Mutations in a minibinder against ribosomal protein eL20

The target is large ribosomal subunit protein eL20 from the TACK group, possibly a single domain of it: MPEVKVFLIEGEMRMGLFKQRFSKTIKALKPEHAVEKLYSLLGSNHKLKRDQITIKRIVELEEEAVVGEAK

The starting design is a helical minibinder of 88 residues: SAAQLRAVVARLQRMLDEFATRMEEMKAAGASKEAMKAYHKSRMHAMFRIAREELPEGDARRVVRDLKGLLSYISEELIGEPADIFDQ

The two are predicted to dock like this:
Amino acid sequence: MPEVKVFLIEGEMRMGLFKQRFSKTIKALKPEHAVEKLYSLLGSNHKLKRDQITIKRIVELEEEAVVGEAK
Amino acid sequence: SAAQLRAVVARLQRMLDEFATRMEEMKAAGASKEAMKAYHKSRMHAMFRIAREELPEGDARRVVRDLKGLLSYISEELIGEPADIFDQ
């Protein structure tokens, strides 16, 4: 039975003369799949190309950590 | 000049970094969308004014274009609404 995991991906994007850090949580089976989903999301939502995105950190989250303080 | 452009970009990059941090803090603190939109608009205007006042027209257009991309990203991600940057 495949288990969907939650990944926190942190990195930086460049738009011309400027840059901006980002932090996204992505559900996927493997970290490689989470990275591909991230590229697709940023590309479709913000027209970012892969060469504008630098991934600095990928962390698998526990379910409670993902929900956080959802009270 | 190239030195002038670099100096203005560095200043705006610092303003952008502070702005993004403040927006994240406001969201985490439960600030209203209206408050976040007002802050976004105020900081956007300040950054565009600096670019237009400190740089020749060609450089200013380039800087404003690049800033619009990041300001739009921040609005979509932190406020959850399209950026209202085309009315500026």

The site on the target comprises strand residues Met13, Met15 and Phe18 to Lys24, the loop at Gly16 and Leu17, and His46 in a helix. The binder meets it with helices 1 and 3, placing Val9, Leu12, Gln13, Val63, Asp66, Leu67 and Leu70 around target Phe18. All structures and binding effects described here are computational predictions, not measurements. Every mutation is made in the binder, on the running best, which at first is the starting design.

Trial 1. Carrying alanine 20 to valine and glutamate 77 to lysine, the binder forms a predicted interaction with the target that is weaker than that of the running best. Binder Val20 gains contact with target Gln20. Glu77, however, forms a salt bridge with target Lys24 and a hydrogen bond to His46, whereas lysine only grazes Lys24. Replacing an attraction with like charges probably outweighs the added packing.

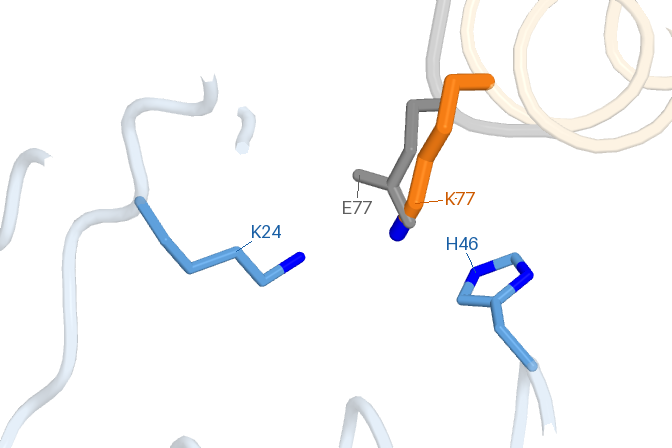
Glutamate 77 to lysine beside target Lys24 and His46, with the old side chain gray, the new one orange and target residues blue. Here and below, any dashes link polar atoms that lie close in one sampled model; the text follows the consensus of the predictions, so the two can differ.

Trial 2. With arginine 62 to leucine and tyrosine 73 to aspartate, the binder is predicted to bind much less tightly. Leu62 loses the arginine's contact with target Leu17. The Tyr73 ring spans target Met13, Gln20 and His46, while aspartate reaches only His46, to which it hydrogen-bonds. A short, charged side chain seems a poor cover for this partly nonpolar surface.

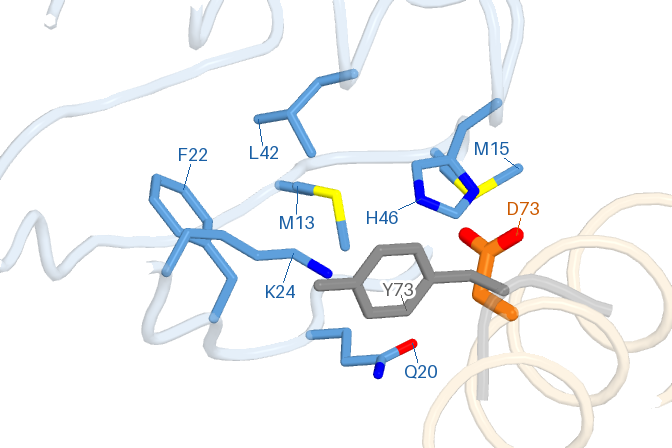
Tyrosine 73 to aspartate, with target residues including Met13, Gln20 and His46.

Trial 3. In terms of binding the target, glutamine 13 to methionine and glutamate 76 to methionine are expected to make the binder inferior to the running best. Position 76 still touches target His46. Binder Met13 lies against target Phe18 and Lys19 but cannot reproduce the glutamine's hydrogen bond to the Lys19 backbone. That loss may contribute, and a new salt bridge from binder Asp17 to target Arg21 does not rescue the design.

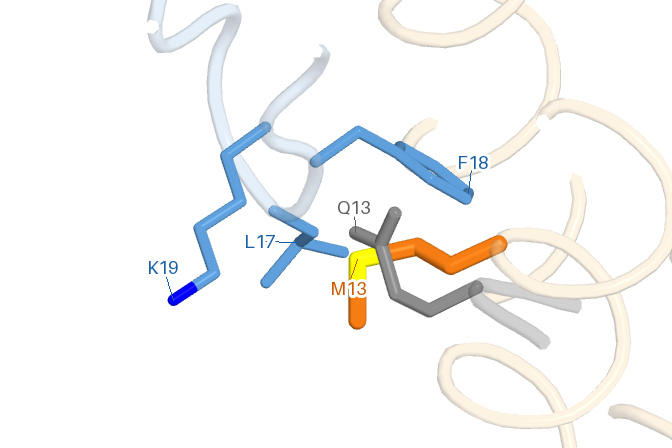
Glutamine 13 to methionine, with target Leu17, Phe18 and Lys19.

Trial 4. Carrying arginine 62 to lysine and aspartate 66 to asparagine, the binder forms a weaker modelled interaction than the running best. Lys62 lets go of target Leu17. Asn66 keeps target Met15 and Phe18 but loses the aspartate's contact with Gly16 and its hydrogen bond to the Leu17 backbone. Although conservative, these mutations together appear to release the target's loop.

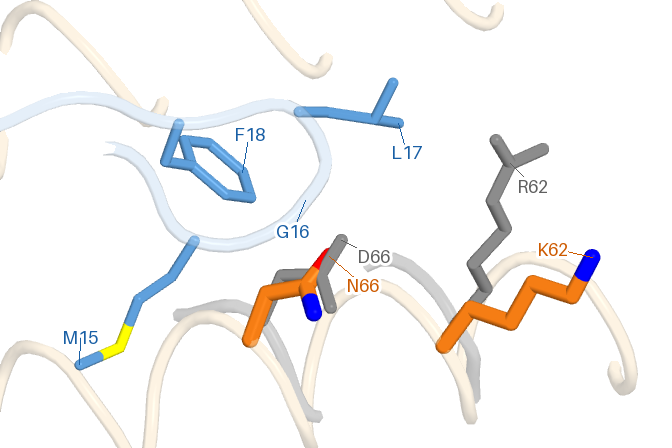
Aspartate 66 to asparagine and arginine 62 to lysine, with target Met15 to Phe18.

Trial 5. With valine 9 to serine and glutamate 24 to glutamine, the binder is predicted to bind about as tightly. Ser9 keeps target Phe18 but leaves Leu17, and Gln24 gives up the salt bridge with target Arg21. Binder Arg62 and Asp66 also lose their links to Leu17. New contacts, from binder Leu5 to Leu17 and from Ile74 to target Gln20, may compensate. The running best is retained.

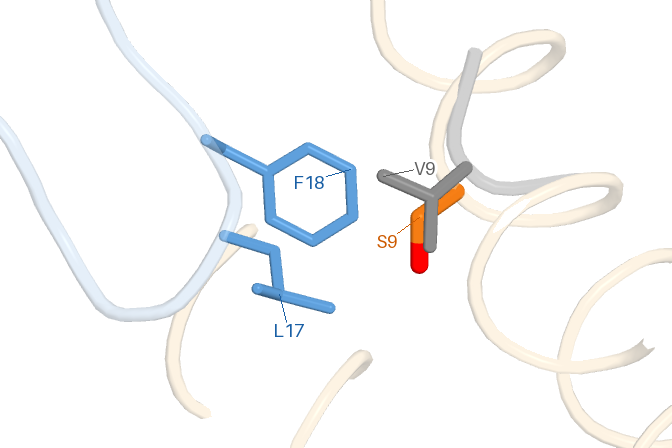
Valine 9 to serine, with target Leu17 and Phe18.

Trial 6. For target binding, leucine 12 to methionine and glutamine 13 to phenylalanine leave the binder computed to be far inferior to the running best. The original residues both touch target Phe18, and Gln13 hydrogen-bonds to the target's Lys19 backbone, which phenylalanine's side chain cannot do. The variant has no reliably placed complex, so new contacts offer no explanation.

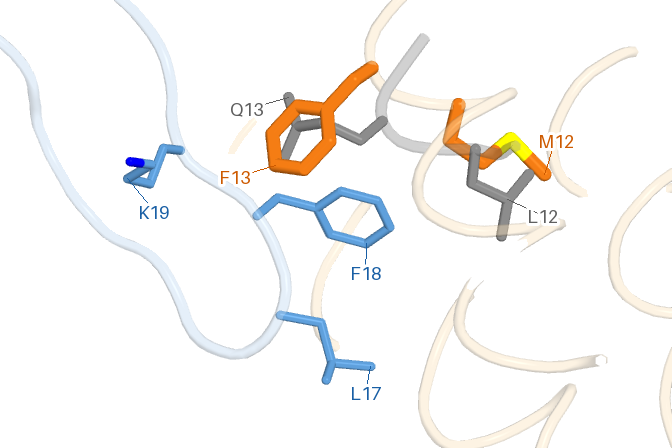
Glutamine 13 to phenylalanine and leucine 12 to methionine, with target Leu17, Phe18 and Lys19.

Trial 7. Carrying leucine 12 to asparagine and leucine 70 to proline, the binder forms a predicted interaction that is stronger than that of the running best. Asn12 still touches target Phe18. Leu70 reaches target Met13, Met15, Phe18, Lys19 and Gln20, whereas Pro70 keeps only Met15 and Gln20. Binder Asp66 shifts its packing from target Met15 to Leu17, and Ile74 meets Gln20. Proline usually disturbs a helix, but its compact ring may let helix 3 seat differently. Neither mutation can be credited alone, and both are carried forward.

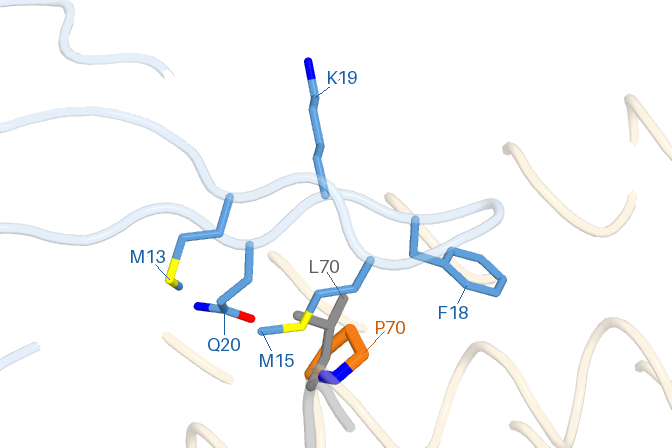
Leucine 70 to proline, with target Met13, Met15, Phe18, Lys19 and Gln20.

Trial 8. With tyrosine 73 to asparagine and glutamate 77 to aspartate, the binder is expected to bind less tightly. Asn73 hydrogen-bonds to target Gln20 and His46 but loses the tyrosine's contacts with Met13 and the terminal Lys71. Asp77 retains the negative charge, yet its bonds to target Lys24 and His46 are gone. Being one methylene shorter, it probably lacks the reach.

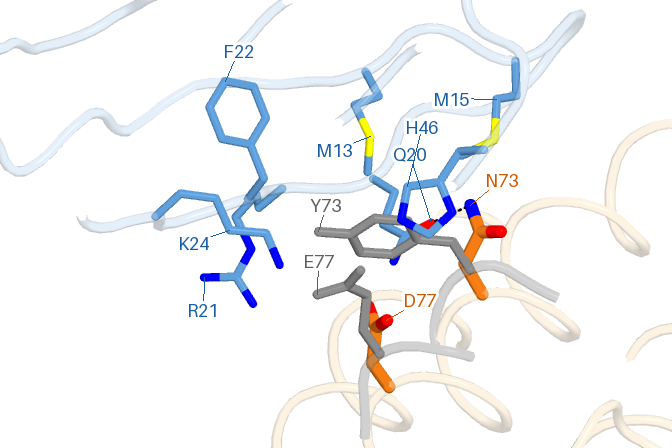
Tyrosine 73 to asparagine and glutamate 77 to aspartate, with target residues including Met13, Gln20, Lys24 and His46.

Trial 9. In predicted binding, proline 70 to phenylalanine and tyrosine 73 to lysine make the binder far inferior to the running best. Phe70 touches much more of the target than proline, from Met13 to Gln20, while Lys73 keeps Met13 and His46 but loses Gln20 and Lys71. On helix 1, Leu16 leaves target Phe18, and Thr21 and Glu24 leave target Arg21. Bulk at position 70 may push that helix away.

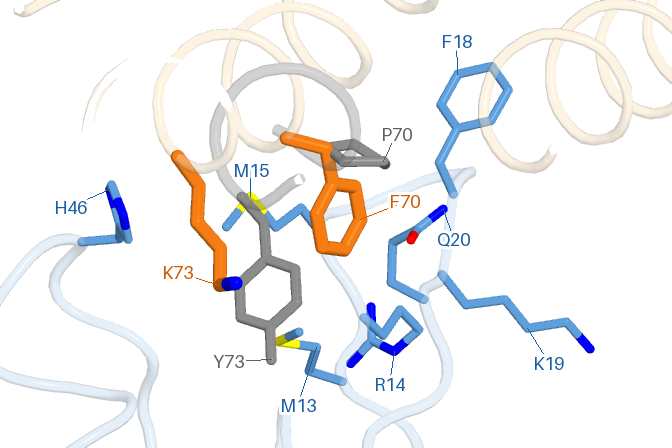
Tyrosine 73 to lysine and proline 70 to phenylalanine, with target residues including Met13, Met15, Phe18, Gln20 and His46.

Trial 10. Carrying tyrosine 73 to phenylalanine and glutamate 77 to lysine, the binder forms a weaker computed interaction than the running best. Phe73 preserves packing with target Met13, Gln20 and His46 and adds Phe22, though without a hydroxyl it loses the hydrogen bond to the target's Lys71 backbone. Lys77 abandons target Lys24 and His46 and merely brushes Ser23. As in trial 1, charge reversal is a likely cause.

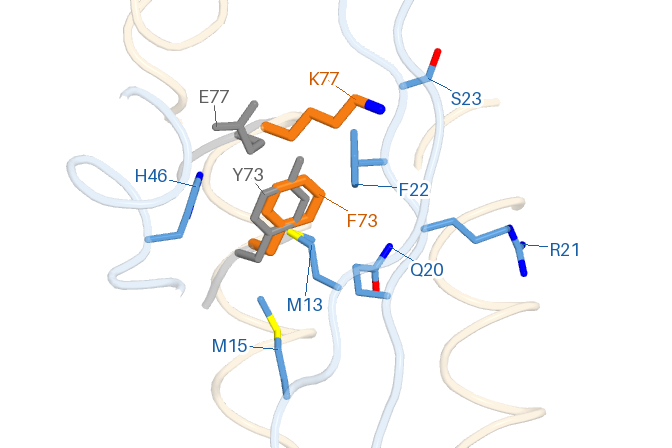
Tyrosine 73 to phenylalanine and glutamate 77 to lysine, with target residues including Met13, Gln20, Phe22, Ser23 and His46.

Trial 11. With asparagine 12 to arginine and glutamate 77 to lysine, the binder is predicted to bind much less tightly. Arg12 stays against target Phe18, and Lys77 again forfeits the bonds to target Lys24 and His46. Binder Glu76 also leaves His46, and Glu24 leaves target Arg21. Both mutations add positive charge, which plausibly suits this lysine- and arginine-rich site poorly.

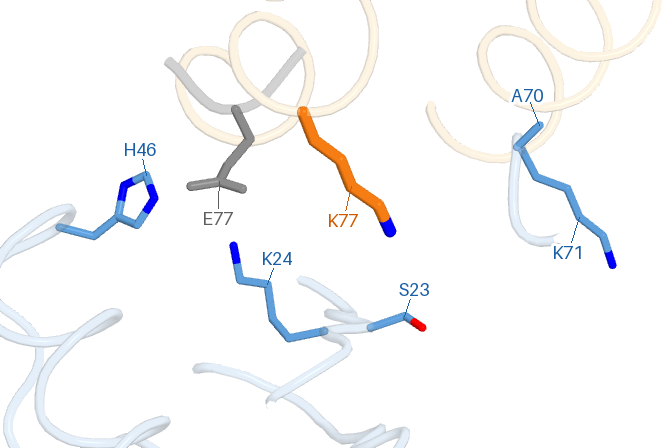
Glutamate 77 to lysine, with target Ser23, Lys24, His46, Ala70 and Lys71.

Trial 12. In terms of modelled binding, glutamate 76 to glutamine and leucine 78 to methionine put the binder roughly on par with the running best. Gln76 loses the hydrogen bond that Glu76 now makes to target His46 but remains packed there, suggesting that this bond and the charge are dispensable. Leu78 only skims target Ala70, and Met78 has no lasting contact. Neither mutation is kept.

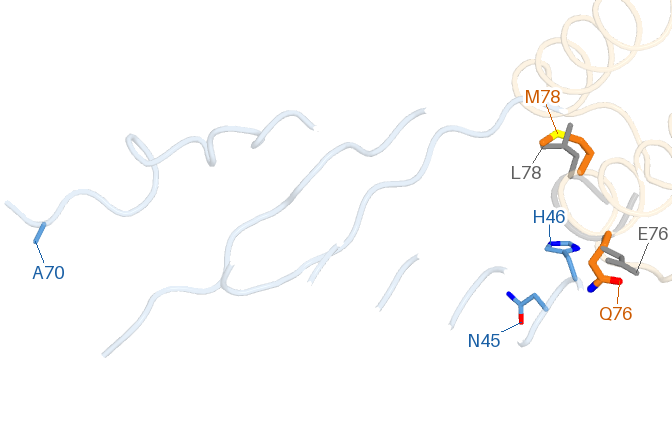
Glutamate 76 to glutamine and leucine 78 to methionine, with target Asn45, His46 and Ala70.

Trial 13. Carrying leucine 67 to arginine and glutamate 76 to aspartate, the binder forms a predicted interaction far weaker than that of the running best. Leu67 rests against target Phe18 and Glu76 against His46, but the variant's position on the target is too uncertain to assign contacts. Introducing a charge into the largely nonpolar group around Phe18 is a plausible cause, though Asp76 may contribute.

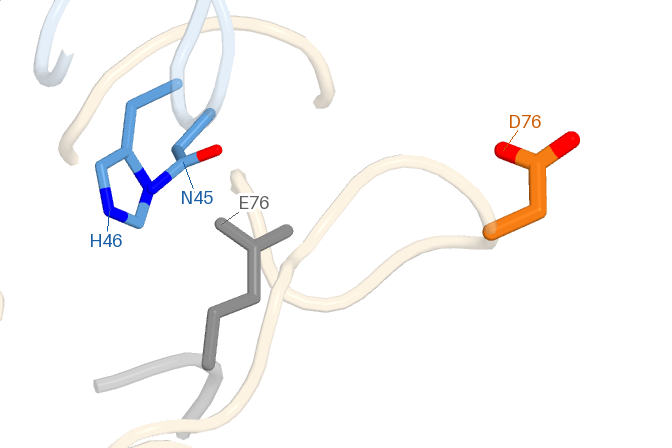
Glutamate 76 to aspartate, with the variant laid onto the earlier design's pose beside target Asn45 and His46.

Trial 14. With glutamine 4 to arginine and glutamate 76 to valine, the binder is predicted to bind more tightly. Position 4 makes no sustained target contact before or after. Val76 drops the hydrogen bond to target His46 and keeps the packing. A compact nonpolar side chain may suit the histidine ring, but the contacts do not explain the gain, and an indirect effect of Arg4 remains possible. Both mutations enter the running best.

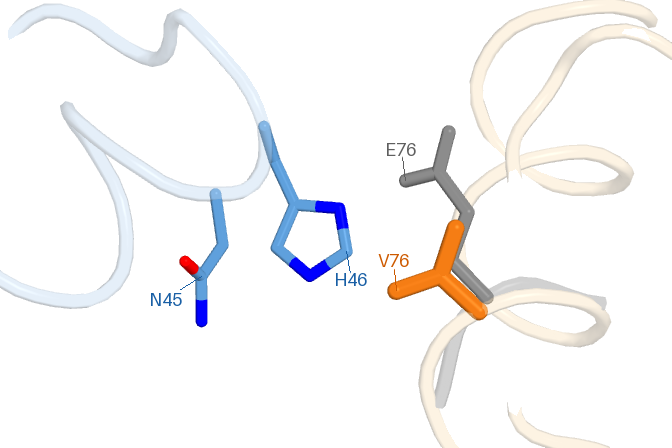
Glutamate 76 to valine, with target Asn45 and His46.

Trial 15. For target binding, asparagine 12 to valine and glutamine 13 to tryptophan are expected to make the binder inferior to the running best. Both positions still touch target Phe18, and Trp13 retains a hydrogen bond to the Lys19 backbone, so that bond alone is not enough. The glutamine's packing against Lys19 disappears, as do binder Thr21's bond to target Arg21 and Ile74's contact with Gln20. The larger ring may shift the binder.

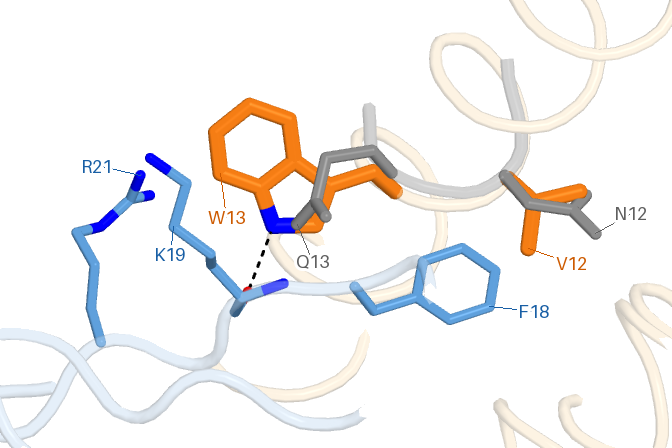
Glutamine 13 to tryptophan and asparagine 12 to valine, with target Phe18, Lys19 and Arg21.

Trial 16. Carrying glutamine 13 to threonine and glycine 69 to tyrosine, the binder forms a weaker modelled interaction than the running best. Tyr69 lies against target Met15, which glycine hardly reaches. Thr13, however, loses target Lys19 and scarcely meets Phe18, probably because it is too short. Binder Thr21 and Ile74 again lose their partners.

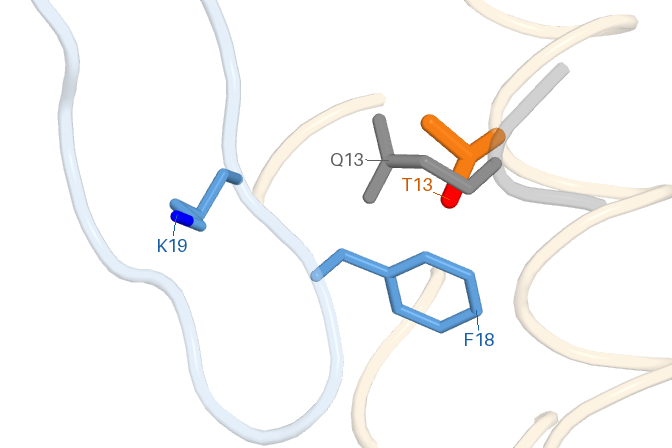
Glutamine 13 to threonine, with target Phe18 and Lys19.

Trial 17. With valine 9 to alanine and glutamate 77 to arginine, the binder is computed to bind much less tightly. Ala9 loses target Leu17 but keeps Phe18, like the serine tolerated in trial 5. Suspicion therefore falls on Arg77, which trades the bonds to target Lys24 and His46 for a glancing contact with Ser23. Binder Tyr73 and Val76 also leave His46.

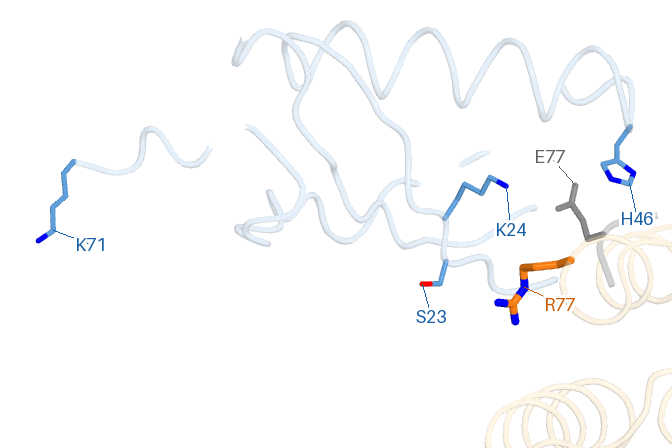
Glutamate 77 to arginine, with target Ser23, Lys24, His46 and Lys71.

Trial 18. In predicted binding, aspartate 17 to asparagine and isoleucine 74 to leucine leave the binder about level with the running best. Asn17 loses the aspartate's salt bridge with target Arg21 but keeps the backbone hydrogen bond, and Leu74 touches target Gln20 as isoleucine does. The salt bridge appears to add little. The running best is unchanged.

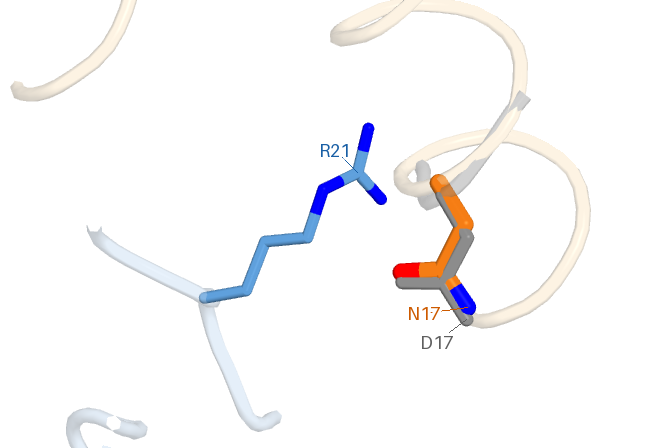
Aspartate 17 to asparagine, with target Arg21.

Trial 19. Carrying asparagine 12 to serine and proline 70 to glutamate, the binder forms a predicted interaction weaker than that of the running best. Ser12 still touches target Phe18. Glu70 adds hydrogen bonds to target Gln20 and the Met15 backbone and reaches Phe18 and Lys19. Yet binder Leu16 moves from Phe18 to Gln20, Tyr73 leaves Gln20, and Thr21 leaves target Arg21. As in trial 9, a larger residue at position 70 seems to gain contacts at the expense of others.

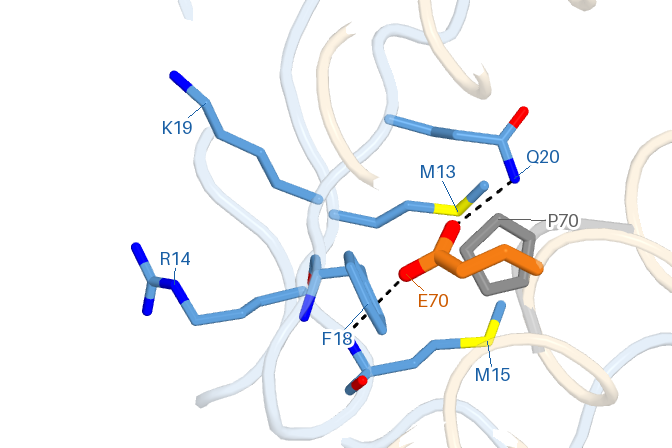
Proline 70 to glutamate, with target residues including Met15, Phe18, Lys19 and Gln20.

The best design overall comes from trial 14 and carries glutamine 4 to arginine, leucine 12 to asparagine, leucine 70 to proline and glutamate 76 to valine. Its interface is confidently modelled, and its predicted binding is far better than that of the starting design: SAARLRAVVARNQRMLDEFATRMEEMKAAGASKEAMKAYHKSRMHAMFRIAREELPEGDARRVVRDLKGPLSYISVELIGEPADIFDQ

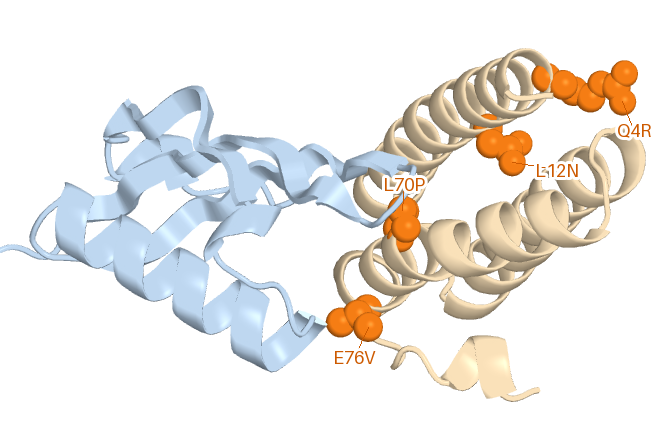
The whole final complex, with the target pale blue, the binder pale orange and the side chains that differ from the start as orange spheres.

Because every trial pairs mutations, preferences at single positions are inferences. The predictions favor enclosing target Phe18 with nonpolar binder residues Val9, Leu16, Val63 and Leu67, together with Asn12 and Gln13. Glutamine at position 13 offers both packing and a hydrogen bond to the target's Lys19 backbone. Binder Arg62 and Asp66 hold the loop at target Leu17, while Asp17 and Thr21 engage target Arg21, where salt bridges appear optional.

Further along helix 3, the predictions favor compact proline at position 70 against target Met15 and Gln20, tyrosine at 73 across Met13, Gln20 and His46, and isoleucine or leucine at 74. Position 76 needs no charge, and valine serves there. Position 77 calls for glutamate, whose charge and length suit target Lys24 and His46. The predictions disfavor basic or shorter residues at binder position 77, arginine at 12 or 67, the tested replacements of Gln13 and Tyr73, and larger side chains at 70, even when these add contacts.